Substitutions in a minibinder against the endodeoxyribonuclease RuvC

The target was the crossover junction endodeoxyribonuclease RuvC from Gammaproteobacteria.

Target sequence: MTTIILGIDPGTNITGYGIVELSNEGSLKYIHHEIIKTGLKNKYTKKLSVIFQTTQKIIEKFNPNHVAIESVFFSVNAGTAIKLGQARGAAICACGNHELNIYEYSPRKVKLILTDNGASDKIELQRNVKKTLNIRRELEIDASDALAVAICHAIIFNEDKNNTNSI

Starting minibinder sequence: SEREEALARVRALFAAIEAVNSQPLSDEERAAKIRALMRELEEAADEVNPIFRIPYYPDPAAAAGGSGEGVPEGVKVELIFVPDEDDQ

Modelled complex:
Amino acid sequence: MTTIILGIDPGTNITGYGIVELSNEGSLKYIHHEIIKTGLKNKYTKKLSVIFQTTQKIIEKFNPNHVAIESVFFSVNAGTAIKLGQARGAAICACGNHELNIYEYSPRKVKLILTDNGASDKIELQRNVKKTLNIRRELEIDASDALAVAICHAIIFNEDKNNTNSI
Amino acid sequence: SEREEALARVRALFAAIEAVNSQPLSDEERAAKIRALMRELEEAADEVNPIFRIPYYPDPAAAAGGSGEGVPEGVKVELIFVPDEDDQ
């Protein structure tokens, strides 16, 4: 039984989506990626509405089993963290409307799982995403990050189902 | 108007980006062309401030036999929303 995993990299100006399929044998297959650009000057409520609506359309088109999202890292810039949280909330609401399970991973965890180095840079992380999914073309950072969190979830979920199938 | 001309340029750039998908280019040449067109699109979009999505679609014919098909076969640029002048 395969598992379709939607990764989301939410942002008010750019939101990334990545979709991968995890086979029962633990292999990963690339399905899709995209980004939304909402523009700097658009009304904030419109940006959130578009994030919500686009996330719903992606869920309806690809029918994922699981959703993976990076957890929010609190920094000294509270205003930025709040806006990121609101964009994230719009995406999460769309997932909730479809009763999807949402799994959160820290940026450090994603890097550690994919590259064996929790402090690896974004270039190394993107290189790993492209290698893992056999992507040869250039990959936008936000879509790469969305694919990365989806891959991270796939690896962890595959390990857990093999170790915790005592149900 | 200036805004109408900017929107027309944005739509022309959408078409130009999609046209690259069918050109007989190496992966490197295609990436460079897409990057250049995306920069032009971002410049033109500043006048109009559109909301758009950039989905990537594998070529179904090229993907039919390929395990681990990792290269997106086509880029599309799809307009979602164009604000009114008064909304900017």

All structures and binding outcomes described here were predicted by computation, and none was measured in an assay.

(1) The A31D mutant was predicted to associate with the target far less readily than the starting sequence. In binder helix 2, A31 had only grazed target E138. No reliable pose was obtained for the mutant, so repulsion between the two carboxylates in this sequence background was only a possible explanation. The substitution was dropped.

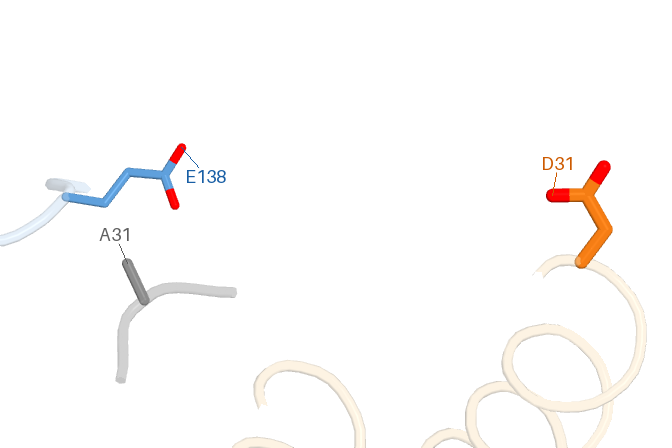
A31D overlaid on the parent pose near target E138, with the old side chain in gray, the new one in orange and target residues in blue. Here and below, any dashes link polar atoms that lie close in one sampled model; the discussion ignores those that don't recur across predictions.

(2) Binding was evaluated for F52Y, which was predicted to help. In binder strand 1, both phenylalanine and tyrosine lay against target K37 and shared a main-chain hydrogen bond with it. The added hydroxyl had no evident partner, so the contacts did not explain the gain. This mutant became the parent sequence.

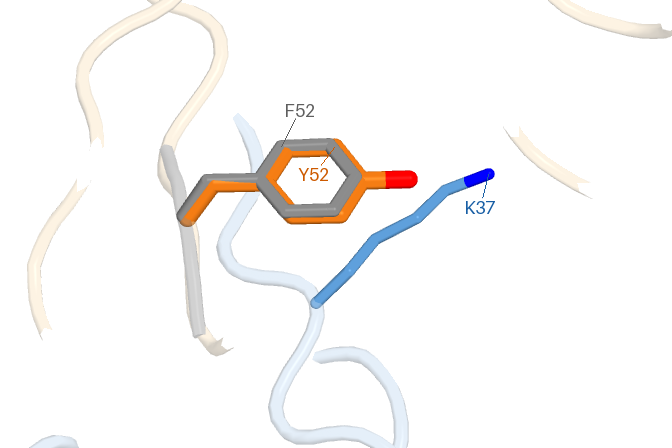
F52Y beside target K37.

(3) For the A31E mutant, the predicted strength of binding fell sharply. The light contact of binder A31 with target E138 gave way to a complex that could not be modelled with confidence. A longer acidic side chain apparently suited this setting no better than aspartate, and the parent sequence was kept.

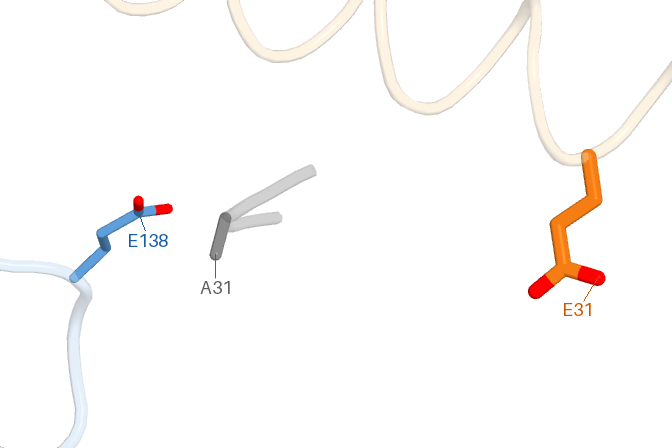
A31E overlaid on the parent pose near target E138.

(4) The A63D mutant was predicted to associate much less readily than the parent sequence and was discarded. A63, in binder helix 3, had made only marginal contact with target K29, and the mutant had no dependable pose. A nearby lysine might have welcomed an acid, so that contact did not account for the loss.

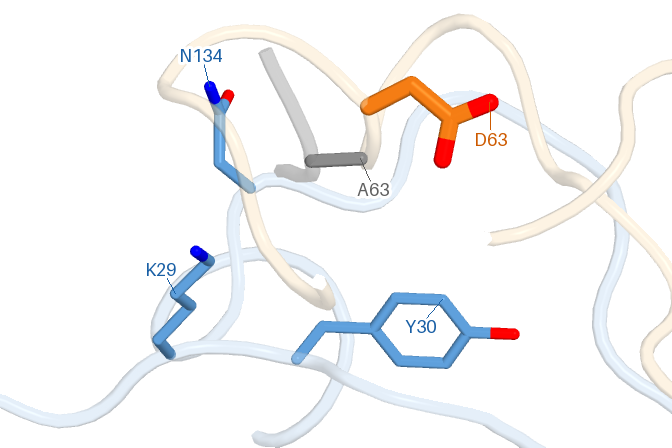
A63D overlaid on the parent pose, with target K29, Y30 and N134.

(5) Binding was evaluated again for A31D, now alongside Y52, and the substitution was predicted to hurt severely. Replacing the alanine that skimmed target E138 again left the binder without a reliable placement. Tyrosine at binder position 52 had not compensated, and the parent sequence stood.

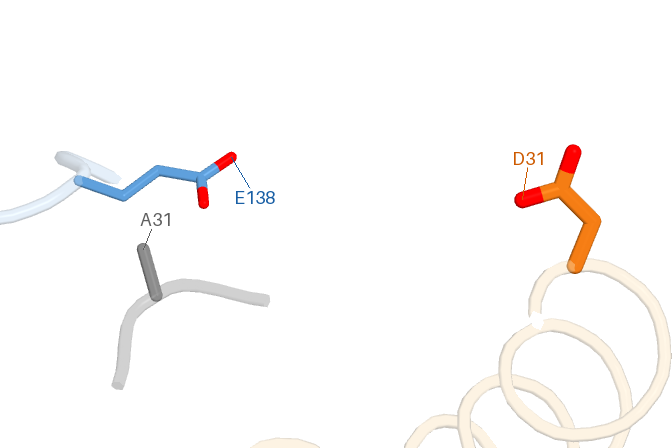
A31D overlaid on the pose of the Y52-containing parent, near target E138.

(6) For the A31D/M38K/P55L/E73G mutant, the predicted strength of binding grew. In binder strand 1, P55 had rested on target E34, whereas the larger L55 reached target H32 as well. In binder strand 2, E73 had held target R137 through a salt bridge, packing and a hydrogen bond, while G73 instead formed a main-chain hydrogen bond with target R136. In helix 2, D31 lacked even alanine's slight contact with target E138, and neither methionine nor lysine at binder position 38 touched the target consistently. The pose shifted, pairing binder E18 with target R137 and adding backbone hydrogen bonds from binder D46 and Y56 to target K41 and Y30, respectively. Salt bridges from binder R35 to target E138 and from binder E42 to target K37 were lost. No single substitution could be credited, although the shift may have made D31 tolerable. All four were carried forward.

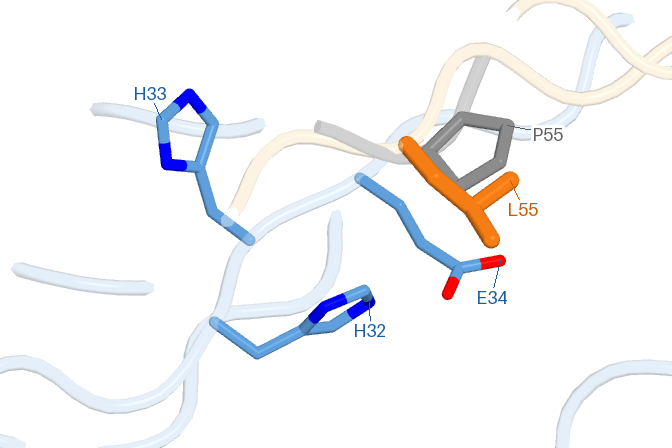
P55L with target H32, H33 and E34.

(7) The D46L mutant was predicted to associate more readily than the parent sequence and replaced it. Both residues at this helix 2 position made a backbone hydrogen bond to target K41, suggesting an indirect benefit. Elsewhere, binder D31 gained a hydrogen bond to the main chain of target E138, while approaching its like charge. Binder R30 likewise came near target R137, which lost its salt bridge with binder E18. These mixed changes pointed to no clear cause.

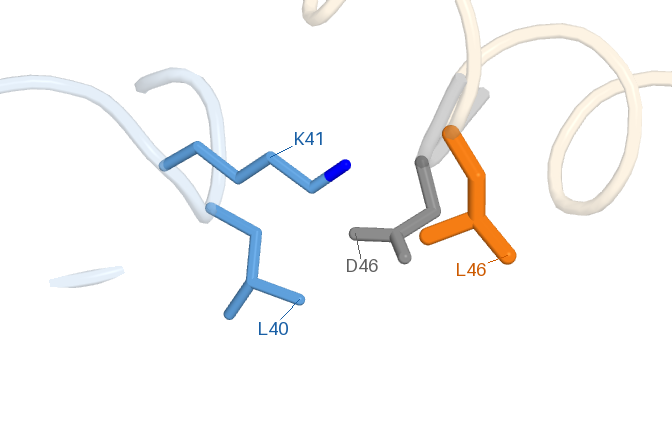
D46L with target L40 and K41.

(8) Binding was evaluated for K38V, which was predicted to hurt greatly. In the current parent sequence, binder K38 formed a salt bridge with target E140, whereas the short, uncharged valine made no lasting contact. Binder N49 and I51 gained contacts with target N42, but binder L46 lost its hydrogen bond to target K41, and binder R53 approached the like-charged target K57. Loss of the salt bridge was a plausible cause, and K38 was retained.

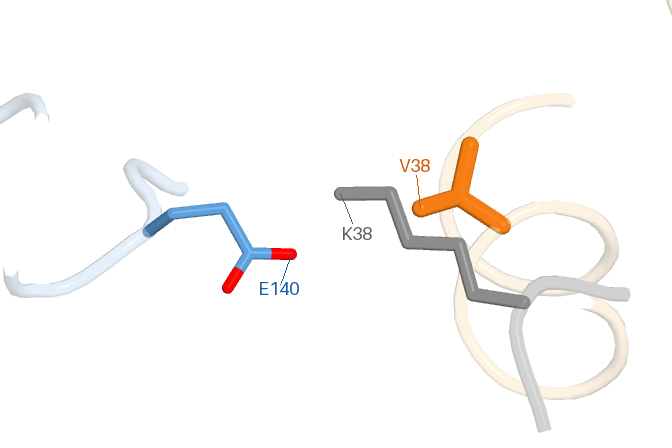
K38V near target E140.

(9) For the K38A mutant, the predicted strength of binding also shrank greatly. Alanine could not replace the salt bridge to target E140, and no trustworthy pose emerged. Together with K38V, this suggested that the position now depended on the reach and positive charge of lysine, which was again kept.

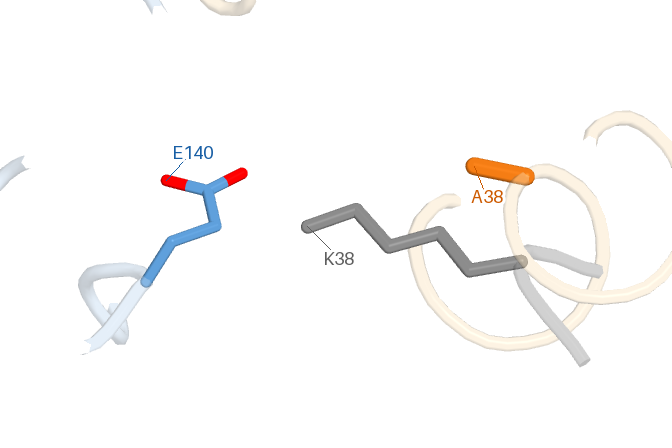
K38A near target E140.

(10) The N49G mutant was predicted to associate far less readily than the parent sequence and was set aside. In a binder loop, N49 had lain against target G39 and K41, hydrogen bonding to target N42 and to the main chain of target L40 and K41. The mutant could not be placed reliably. Glycine probably removed these polar anchors and may also have loosened the approach to strand 1.

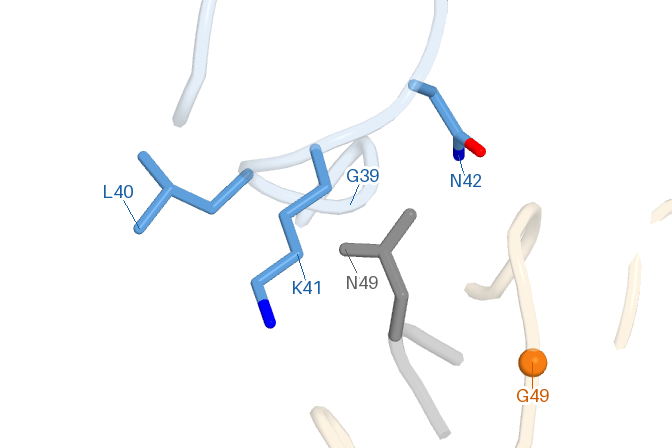
N49G overlaid on the parent pose, with target G39, L40, K41 and N42.

(11) Binding was evaluated for D31V, which was predicted to hurt. Despite their like charges, binder D31 had rested against target E138 and hydrogen bonded to its main chain. Valine, whose side chain cannot form such a bond, had no stable contact. Binder Y56 also lost a hydrogen bond to target E140, and gains such as a salt bridge from binder E18 to target R137 did not compensate. Aspartate thus appeared useful in this background and was retained.

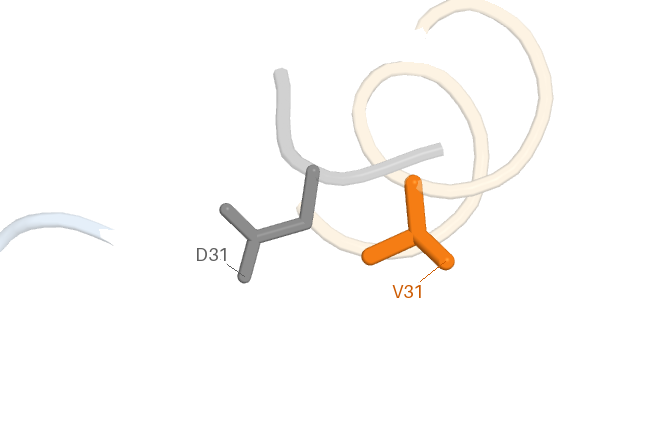
D31V, with the parent binder overlaid on the mutant pose and no target residue near enough to be drawn.

(12) For the Y52E mutant, the predicted strength of binding dropped steeply. Glutamate preserved the main-chain hydrogen bond and packing with target K37 and even added a salt bridge to it. Binder P72 gained packing against target Y30 and I135, while binder V75 lost a backbone hydrogen bond to target R137. The contacts did not readily explain so large a loss, although an aromatic ring may cover the aliphatic stem of lysine better than glutamate does. Y52 was kept.

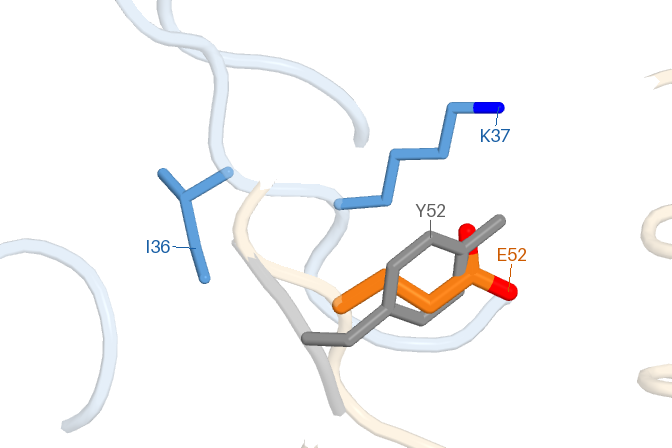
Y52E with target I36 and K37.

(13) The G73L mutant was predicted to associate more readily than the parent sequence. Binder G73 had offered only a main-chain hydrogen bond with target R136. Leucine settled against target Y30 and R137 and made a backbone hydrogen bond to the latter, plausibly covering nonpolar surface that glycine left exposed. Binder N49 and I51 also gained contacts with target N42, as did binder I80 with target V50, while hydrogen bonds from binder L46 to target K41 and binder Y56 to target E140 disappeared. The substitution was carried forward.

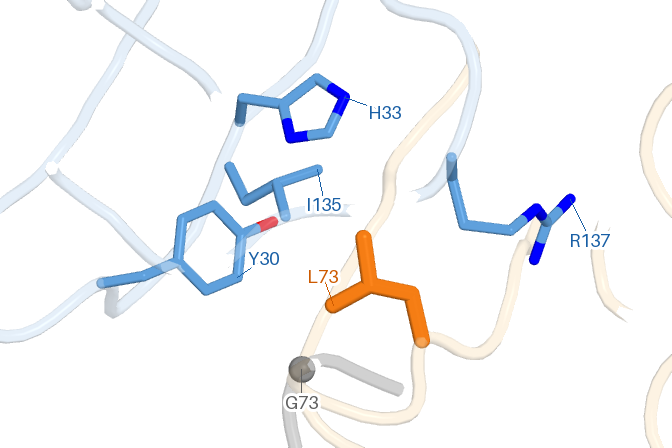
G73L, with the parent binder overlaid on the mutant pose beside target Y30, H33, I135 and R137.

(14) Binding was evaluated for I51A, which was predicted to hurt severely. In binder strand 1, I51 had nestled among target T38, N42 and V50, whereas the mutant yielded no dependable pose. A methyl group was probably too small to fill that site, and the parent sequence was unchanged.

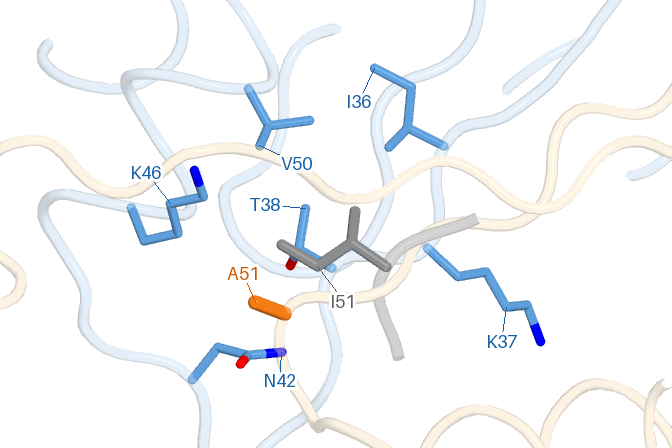
I51A overlaid on the parent pose, with target residues including T38, N42 and V50.

(15) For the R30M/I51Q/Y52T/G68L mutant, the predicted strength of binding shrank greatly, and its placement was uncertain. In the parent sequence, binder R30 had leaned on target R137, and binder G68 had brushed target R136. Binder I51 had occupied the site at target T38, N42 and V50, with binder Y52 against target K37. The earlier losses at positions 51 and 52 made those substitutions likely contributors, but their effects were not isolated. None of the four was kept.

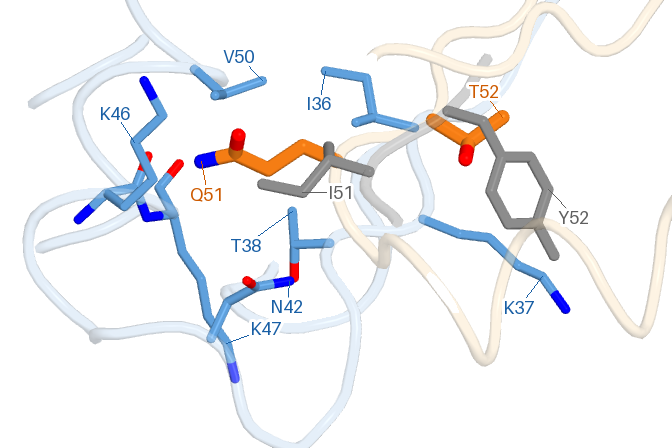
I51Q/Y52T overlaid on the parent pose, with target residues including K37, T38, N42 and V50.

(16) The E69R mutant was predicted to associate much less readily than the parent sequence and was rejected. In a binder loop, E69 had formed a salt bridge with target R136, whereas arginine found no steady partner. Target R137 also lost its contacts with binder R30 and D31 and paired with binder E18 instead. Reversing the charge beside these target arginines probably replaced attraction with repulsion.

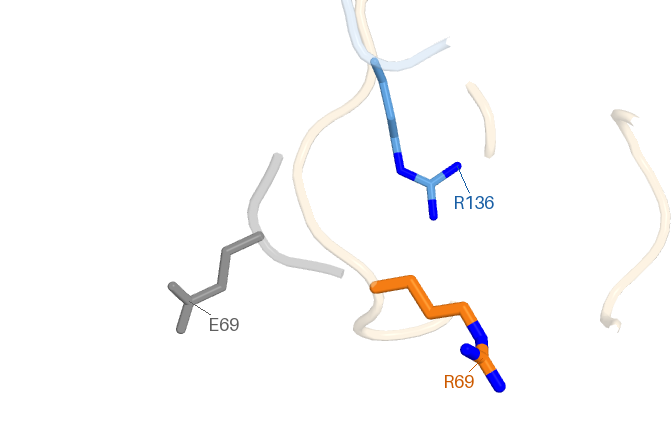
E69R, with the parent binder overlaid on the mutant pose near target R136.

(17) Binding was evaluated for G68W, which was predicted neither to help nor to hurt appreciably. Binder G68 had scarcely reached target R136, and tryptophan made no persistent contact, suggesting that the loop accommodated the ring outside the interface. The parent sequence was retained.

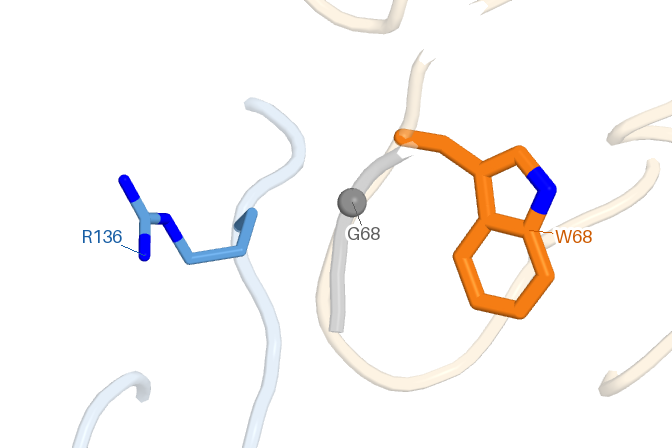
G68W near target R136.

The best design overall was mutant 13, which carried A31D/M38K/D46L/F52Y/P55L/E73L relative to the starting sequence. It was predicted to bind far better than that sequence, and its interface was modelled with confidence.

Final sequence: SEREEALARVRALFAAIEAVNSQPLSDEERDAKIRALKRELEEAALEVNPIYRILYYPDPAAAAGGSGEGVPLGVKVELIFVPDEDDQ

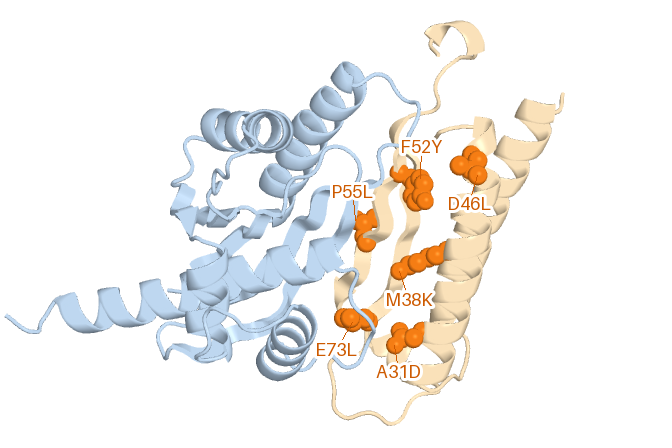
The final complex, with the target in pale blue, the binder in pale orange and side chains that differ from the start as orange spheres.

Overall, the predictions favored a binder strand paired with the edge of a target strand, through main-chain hydrogen bonds from binder Y52, I54 and Y56 to target K37, I35 and H33. In and beside this binder strand, they favored a hydrogen-bonding asparagine at 49, a bulky aliphatic residue at 51 and an aromatic residue at 52, preferably tyrosine. Leucine was preferred at binder position 73, against target Y30 and R137, and at 46 for less evident reasons. Binder L55 was never tested alone.

Around this core, the predictions favored complementary charges, with binder K38 facing target E140 and binder E69 facing target R136. An acid at binder position 31 depended on context: it was strongly disfavored in the early sequences, yet D31 ultimately engaged target R137 and the main chain of target E138. The binder changes to avoid, according to the predictions, were shortening the side chains at 38, 49 or 51, trading the ring at 52 for an acid, placing aspartate at 63 and reversing the charge at 69.